# Substitutions in a minibinder against a UspA domain-containing protein

The target is a bacterial UspA domain-containing protein.

Target sequence: MRQAMFKKILYPTDFSAHSKQCIDYILRMQNCGVEEVVLLHVMDKRVVVYGSIMSDSALDEEMLIKECTETAEKKLNEMARIFQQAGIRTKTIARLGEPFAEILTVADEVDASLIVIGHRGHSTAEKLLLGSTAEKVVRKCKRPILLVR

Starting binder sequence: DDDDDDDDYVDLQFFLRRKGGPLVALHIRVKKSSSSSSASRAAQIKAAMRFLLAAMQLAKLFSSQ

Folding the sequences together gives this model.
Amino acid sequence: MRQAMFKKILYPTDFSAHSKQCIDYILRMQNCGVEEVVLLHVMDKRVVVYGSIMSDSALDEEMLIKECTETAEKKLNEMARIFQQAGIRTKTIARLGEPFAEILTVADEVDASLIVIGHRGHSTAEKLLLGSTAEKVVRKCKRPILLVR
Amino acid sequence: DDDDDDDDYVDLQFFLRRKGGPLVALHIRVKKSSSSSSASRAAQIKAAMRFLLAAMQLAKLFSSQ
């Protein structure tokens, strides 16, 4: 049965192994009405600031942003091929900012019907803990969320 | 800290786990009826029904092989 809730999925990823677990769940939903997957990566501006400090030059911030953007776009395109090979229409978006805030903003921009978020800790006990980004999205988003812990 | 009106919403959650897999949750927020109007209550019921149907379908999809 096709579900309107599954039509346009926003899939934020930090490229971690457990974030990539979402891919299998989205692929399993394909026959239930998934029409498009929007892959989103948010480059955390705090990480960019630390990188420019480590380079000992504030002027290198623009170069670091460009390199991070190009790397993110490459990784997003590699992941998008997985969905494209399954026959699912895809879009990729890379943003700079606060992860949870950009996720909410992009969800509104693309009119996402579902947000699929994966996040868990590195230990068995941490499988029950939400990361700060996922927790904030769950608390503040008015759209349906599929949380893969 | 943002002014959050979470008290205006009811959270609906459905939990499931594939054998050997992570805990998965479908979560929606449904706005509470702020009036006794039949249109507002009907919209709330419709949202809950859509959630239940989606949750049941995910349970079927994610059941063990």
């Amino acid at each position: 049965m096709r579900q309107a809730m599954f039509k346009k999925i926003l899939y934020p990823t930090d490229f971690s192994a457990h974030s990539k677990q979402c891919i299998d769940y989205i692929l399993r939903m394909q026959n239930c009405g998934v029409e498009e997957v929007v892959l989103l990566h948010v480059m955390d501006k705090r990480v960019v600031v630390y990188g420019s400090i480590m380079s000992d030059s504030a002027l290198d911030e623009e170069m670091l942003i460009k390199e991070c953007t190009e790397t993110a776009e490459k990784k997003l395109n590699e992941m998008a091929r997985i969905f494209q090979q399954a026959g699912i229409r895809t879009k990729t978006i890379a943003r700079l900012g606060e992860p949870f805030a950009e996720i909410l903003t992009v969800a509104d921009e693309v009119d996402a019907s579902l947000i699929v978020i994966g996040h868990r800790g590195h230990s068995t006990a941490e499988k029950l803990l939400l990361g700060s980004t996922a927790e904030k999205v769950v608390r503040k988003c008015k759209r349906p969320i599929l949380l893969v812990r | 800290d943002d002014d959050d009106d979470d008290d205006d919403y009811v959270d609906l959650q459905f939990f499931l786990r594939r054998k050997g897999g992570p805990l998965v949750a479908l979560h929606i927020r449904v706005k509470k009826s702020s009036s006794s109007s039949s249109a507002s209550r009907a919209a709330q019921i419709k949202a809950a029904m859509r959630f239940l149907l989606a949750a049941m379908q995910l349970a079927k999809l994610f059941s063990s092989q």

All structures and outcomes here are computed predictions, not measurements.

## 1. L23W, H27I and A54I

The predicted effect of L23W, H27I and A54I on binding is neutral, so the starting design remains the parent. Binder strand positions 23 and 27 keep their backbone hydrogen bonds to target R149 and I145, which may explain the tolerance. W23 adds packing on target L147, while helix residue I54 trades target F6 for Q3.

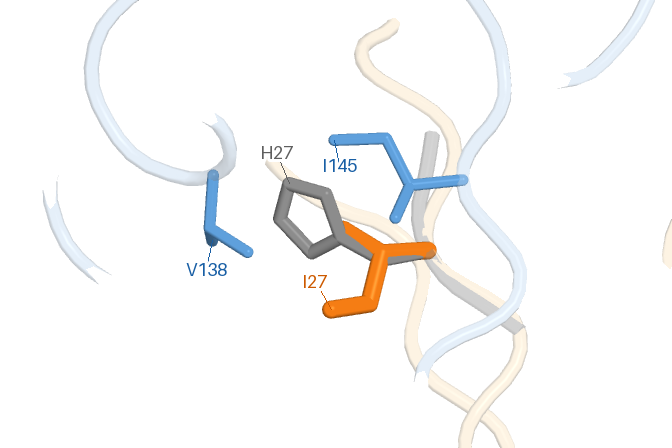
H27I beside target V138 and I145, with the old side chain gray, the new one orange and target residues blue. The close-ups each come from a single predicted structure, whose polar contacts are dashed; the text goes by what most predictions agree on, which may be fewer bonds.

## 2. V24L, I28Q and R29N

V24L, I28Q and R29N appear to help predicted binding greatly, and this candidate becomes the parent. Binder R29 sat near the like-charged target K142. Neutral N29 packs on that lysine and hydrogen-bonds to the target backbone at V138 and C141 instead of R139, while binder D6 gains a salt bridge to K142. L24 retains target Y25 and V148, and Q28 retains P144. Relief of repulsion is a plausible cause, though no substitution is isolated.

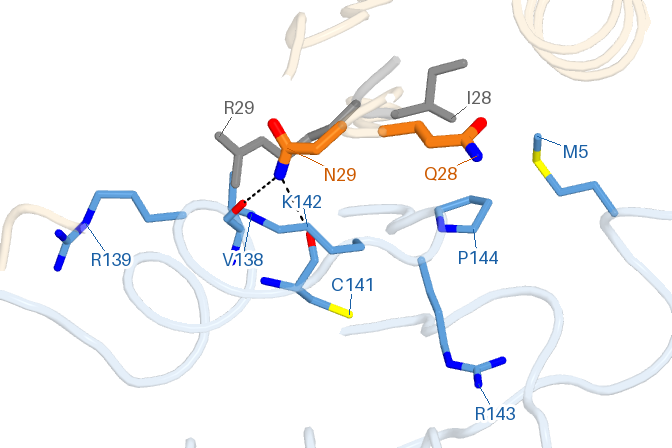
R29N and I28Q near target V138, C141, K142 and P144.

## 3. L26F, H27T and A54G

Against the parent, the candidate with L26F, H27T and A54G ranks lower for predicted binding. F26 exchanges target L146 for L114 and P144, and T27 loses packing on V138 and L147. G54, lacking a side chain, only grazes target M5 and F6. Thinner hydrophobic contact may account for the decline.

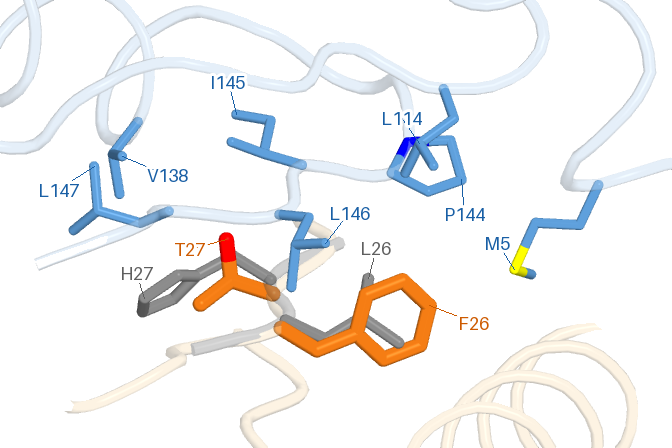
L26F and H27T with target M5, L114, V138, P144, L146 and L147.

## 4. P22S, A25Q and L53Y

With P22S, A25Q and L53Y, much predicted affinity is lost, and no reliable binding arrangement emerges. In the parent, P22 rests on target R149, A25 pairs with and packs on L147, and L53 only brushes Q3. A polar glutamine may suit the leucine contact poorly, but there are no new contacts to confirm this.

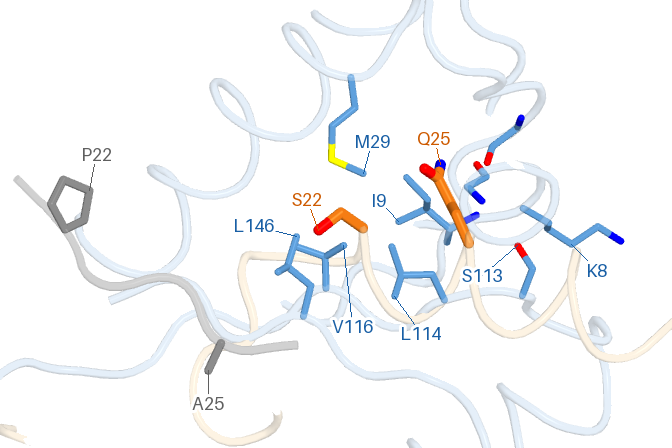
A25Q and P22S laid onto the parent's pose, with target residues including F6, M29, L114 and L146.

## 5. L23F, L24Y and F51M

If the binder takes L23F, L24Y and F51M, the complex is expected to form far less readily. F23 loses the backbone hydrogen bond to target R149, suggesting that the paired strands loosen at this end. Y24 still contacts target Y25 and V148, and position 51 stays marginal against M5.

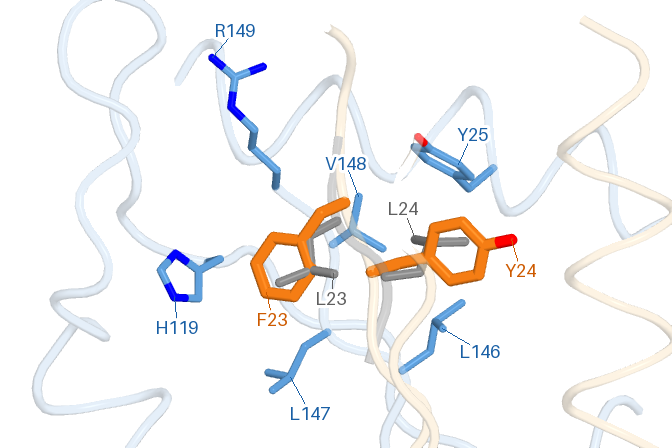
L24Y and L23F near target Y25, V148 and R149.

## 6. D1Y and L58H

D1Y and L58H have a strongly unfavorable predicted effect, leaving the binder's placement uncertain. Loop residue D1 hardly reaches target K140, whereas helix residue L58 sits against F6, M29 and L146. A polar histidine in that hydrophobic patch is the likelier cause.

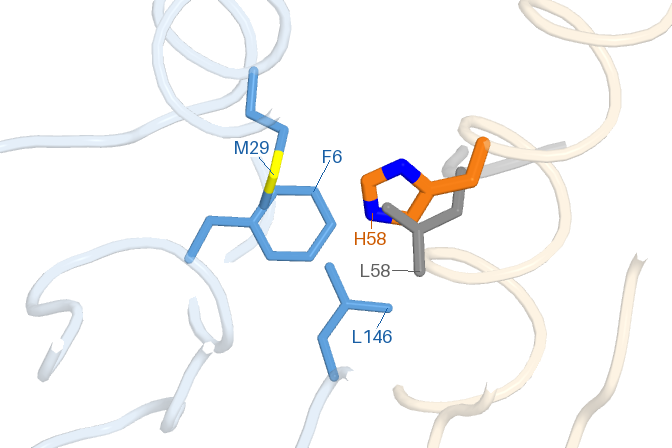
L58H laid onto the parent's pose, with target F6, M29 and L146.

## 7. D1E, L58D and L61M

D1E, L58D and L61M seem to hurt predicted binding severely, again without a dependable model of the complex. Aspartate at 58 would bury a charge in the same nonpolar patch, which is usually costly. Replacing L61, which lies against target M29 and C32, may also contribute.

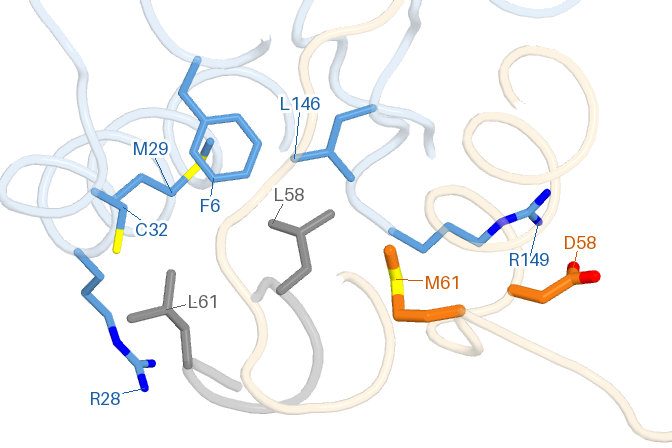
L58D and L61M laid onto the parent's pose, with target F6, R28, M29, C32 and L146.

## 8. A25I, L53I and F62L

The A25I, L53I and F62L candidate ranks far below the parent for predicted binding. I25 preserves the contacts with target L147, and position 53 remains peripheral. F62 covered target Y25, R28 and M29, but L62 reaches only Y25, and binder Q57 loses F6 and C32. The helix appears less well seated.

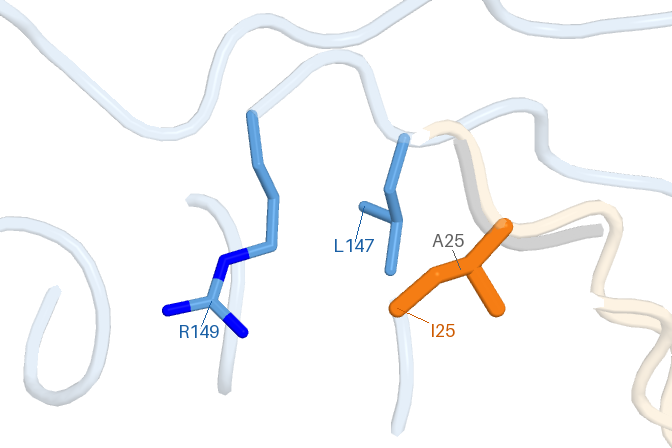
A25I beside target L147 and R149.

## 9. D3S, L26A and L53I

After D3S, L26A and L53I, predicted affinity drops sharply and the binder cannot be placed with confidence. Positions 3 and 53 had little or no target contact. L26 packed on target M5 and L146, so shortening it to alanine probably leaves a gap.

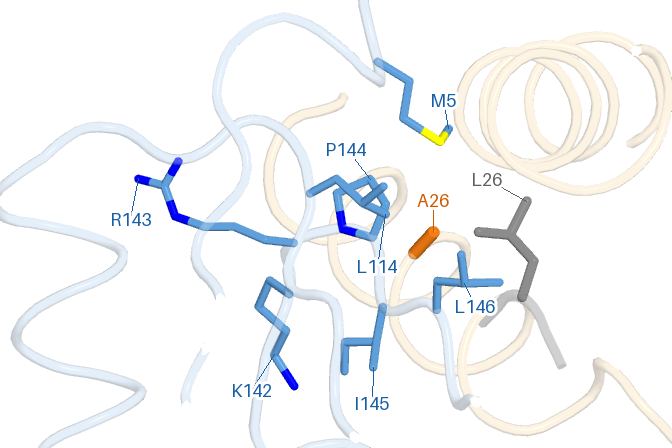
L26A laid onto the parent's pose, with target residues including M5, P144 and L146.

## 10. R18D and L23E

With R18D and L23E, the complex is predicted to form more readily, and both substitutions carry forward. Binder R18, on the first strand, lay close to the like-charged target R28. D18 forms a salt bridge with it and hydrogen-bonds to target Y25. E23 keeps its backbone bond and packing with target R149, without a salt bridge. Better charge matching probably contributes, although binder D6 loses its bridge to K142.

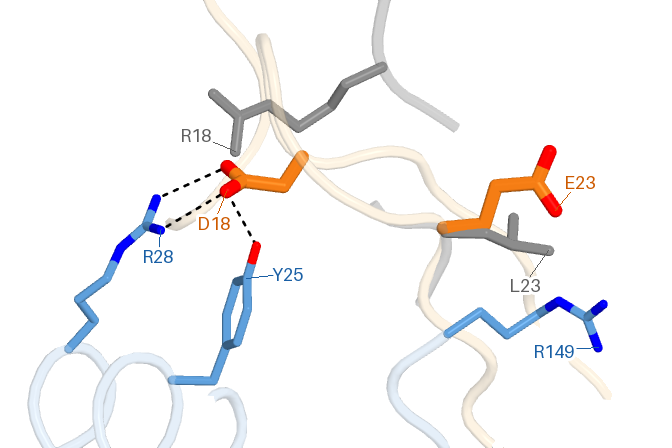
L23E and R18D with target Y25, R28 and R149.

## 11. R50M, A54E and L61A

The computed effect of R50M, A54E and L61A on binding is unfavorable. M50 loses the contact R50 made with target M5, and E54 brings a charge beside M5 while losing F6. A61 no longer packs on target M29 or C32. Each substitution reduces helix packing, and any could be responsible.

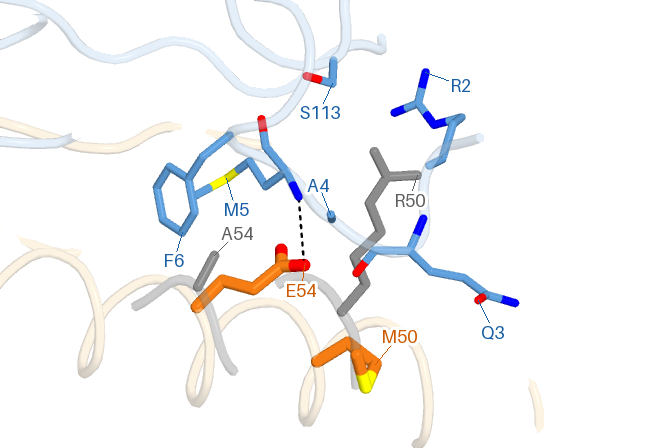
A54E and R50M near target Q3, M5 and F6.

## 12. Y9F, E23F and F62W

Y9F, E23F and F62W look very damaging to predicted binding. F9 still packs on target K142, F23 keeps its contacts with R149, and W62 adds L146 to the patch F62 covered. Binder Q57 loses target Q3 and F6, hinting at a shifted helix, but the contacts do not explain so large a decline.

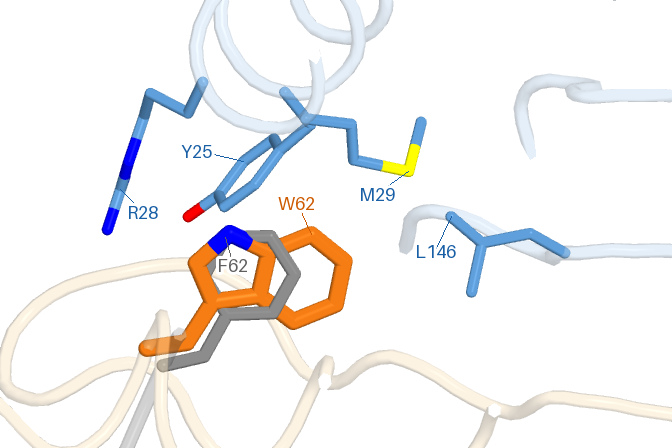
F62W against target Y25, R28, M29 and L146.

## 13. G21P and F62L

Compared with the parent, the G21P and F62L candidate ranks far lower for predicted binding. P21 packs on target Y25, which glycine scarcely reached, but proline may strain the strand. L62 keeps target Y25 and R28 and gains a backbone hydrogen bond to R28, yet loses M29, as in candidate 8. Binder Q57 also loses target Q3 and F6.

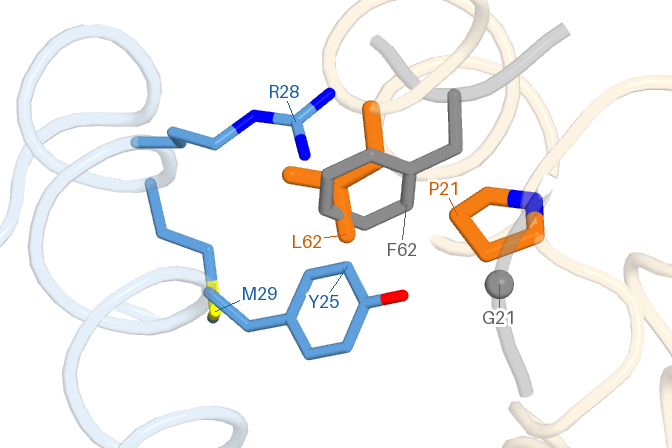
F62L and G21P with target Y25, R28 and M29.

## 14. Q57E and F62W

As a result of Q57E and F62W, predicted affinity falls. E57 keeps target Q3, F6 and C32 and adds packing and a hydrogen bond to the M1 backbone, while W62 again reaches L146. These added contacts leave the outcome unexplained, although burying a charge or fitting a larger ring may carry a cost.

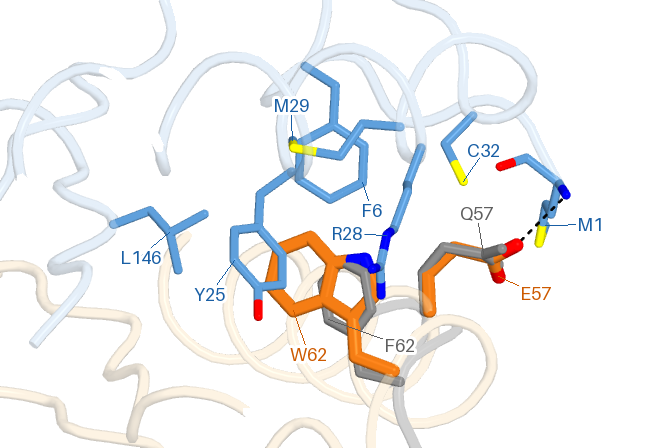
Q57E and F62W with target M1, F6, Y25, R28, M29, C32 and L146.

## 15. Y9D, F51L and Q57W

If the binder carries Y9D, F51L and Q57W, the complex is expected to form less readily. D9 replaces packing on target K142 with a salt bridge, and L51 retains M5. However, W57 keeps only target C32, losing Q3 and F6, and binder L26 loses M5. The new charge pair apparently fails to offset the lost packing.

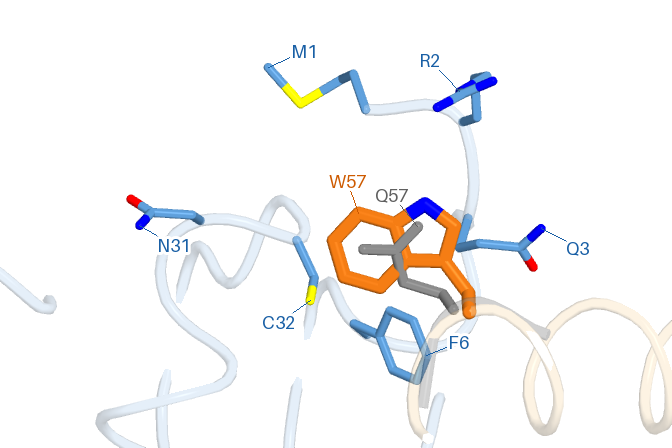
Q57W near target Q3, F6 and C32.

## 16. H27M and F62E

For H27M and F62E, the predicted effect is strongly unfavorable. M27 preserves the strand pairing and adds packing on target L147. E62 forms a salt bridge with target R28 but gives up packing on R28 and M29, and binder D18 loses Y25. This site seems to need nonpolar coverage more than a complementary charge.

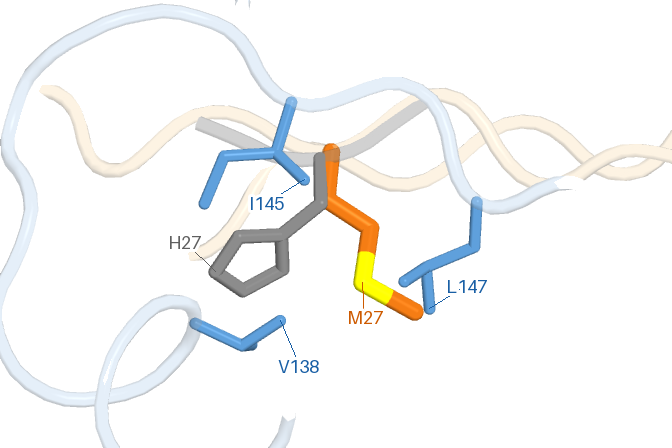
H27M with target V138, I145 and L147.

## 17. P22N, A25L and H27T

P22N, A25L and H27T appear to help predicted binding, and this candidate becomes the parent. N22 trades proline's packing on target Y25, V148 and R149 for a hydrogen bond to Y25. L25 adds packing on target L147, and T27 packs on I145 as well as V138. Binder N29 now hydrogen-bonds to K142 instead of the V138 and C141 backbone, and D18 loses its salt bridge. Closer strand packing may explain the gain, but H27T also appeared in the lower-ranked candidate 3, so its value may depend on its neighbors.

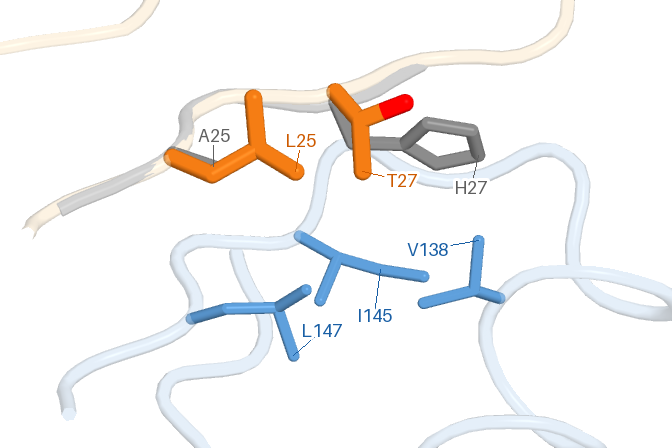
H27T and A25L against target V138, I145 and L147.

## 18. L26Y, T27V and N29D

The candidate with L26Y, T27V and N29D ranks far below the parent for predicted binding. V27 reproduces the contacts of T27, and D29 exchanges a hydrogen bond for a salt bridge with target K142. Y26 leaves target M5 and L146 for L114 and P144, resembling F26 in candidate 3, which suggests that aromatic rings fit poorly here. Binder F51 also loses target M5, and N22 loses its bond to Y25.

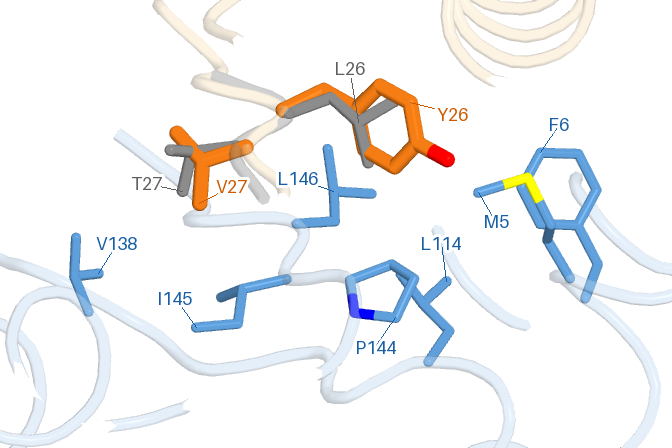
T27V and L26Y with target M5, L114, V138, P144, I145 and L146.

## The best design and what the target favors

Candidate 17 is the best overall, with a confidently modelled interface and far better predicted binding than the start. It carries R18D, P22N, L23E, V24L, A25L, H27T, I28Q and R29N.

Final binder sequence: DDDDDDDDYVDLQFFLRDKGGNELLLTQNVKKSSSSSSASRAAQIKAAMRFLLAAMQLAKLFSSQ

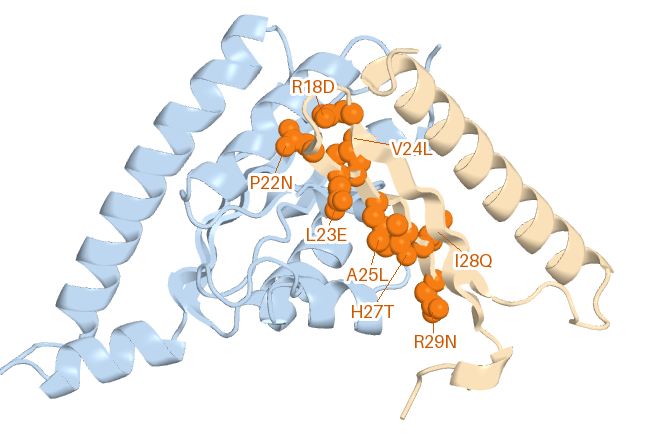
The final complex, with the target pale blue, the binder pale orange and side chains that differ from the start as orange spheres.

The predictions favor a binder strand whose positions 23, 25 and 27 pair through the backbone with target R149, L147 and I145. Leucines at 24, 25 and 26 and threonine at 27 supply packing. Around the strand, they favor acidic or neutral polar residues: D18 and N22 bond to target Y25, and Q28 and N29 to K142.

On the binder helix, they favor L58, L61 and F62 over the patch formed by target F6, Y25, M29, C32 and L146, with A54 and Q57 beside F6.

Because substitutions came in groups, individual preferences are inferences. The predictions argue against arginine facing target R28 or K142, polar residues at 58, alanine or aromatics at 26, phenylalanine at 23, any tested replacement of F62, and salt bridges gained at the expense of hydrophobic packing.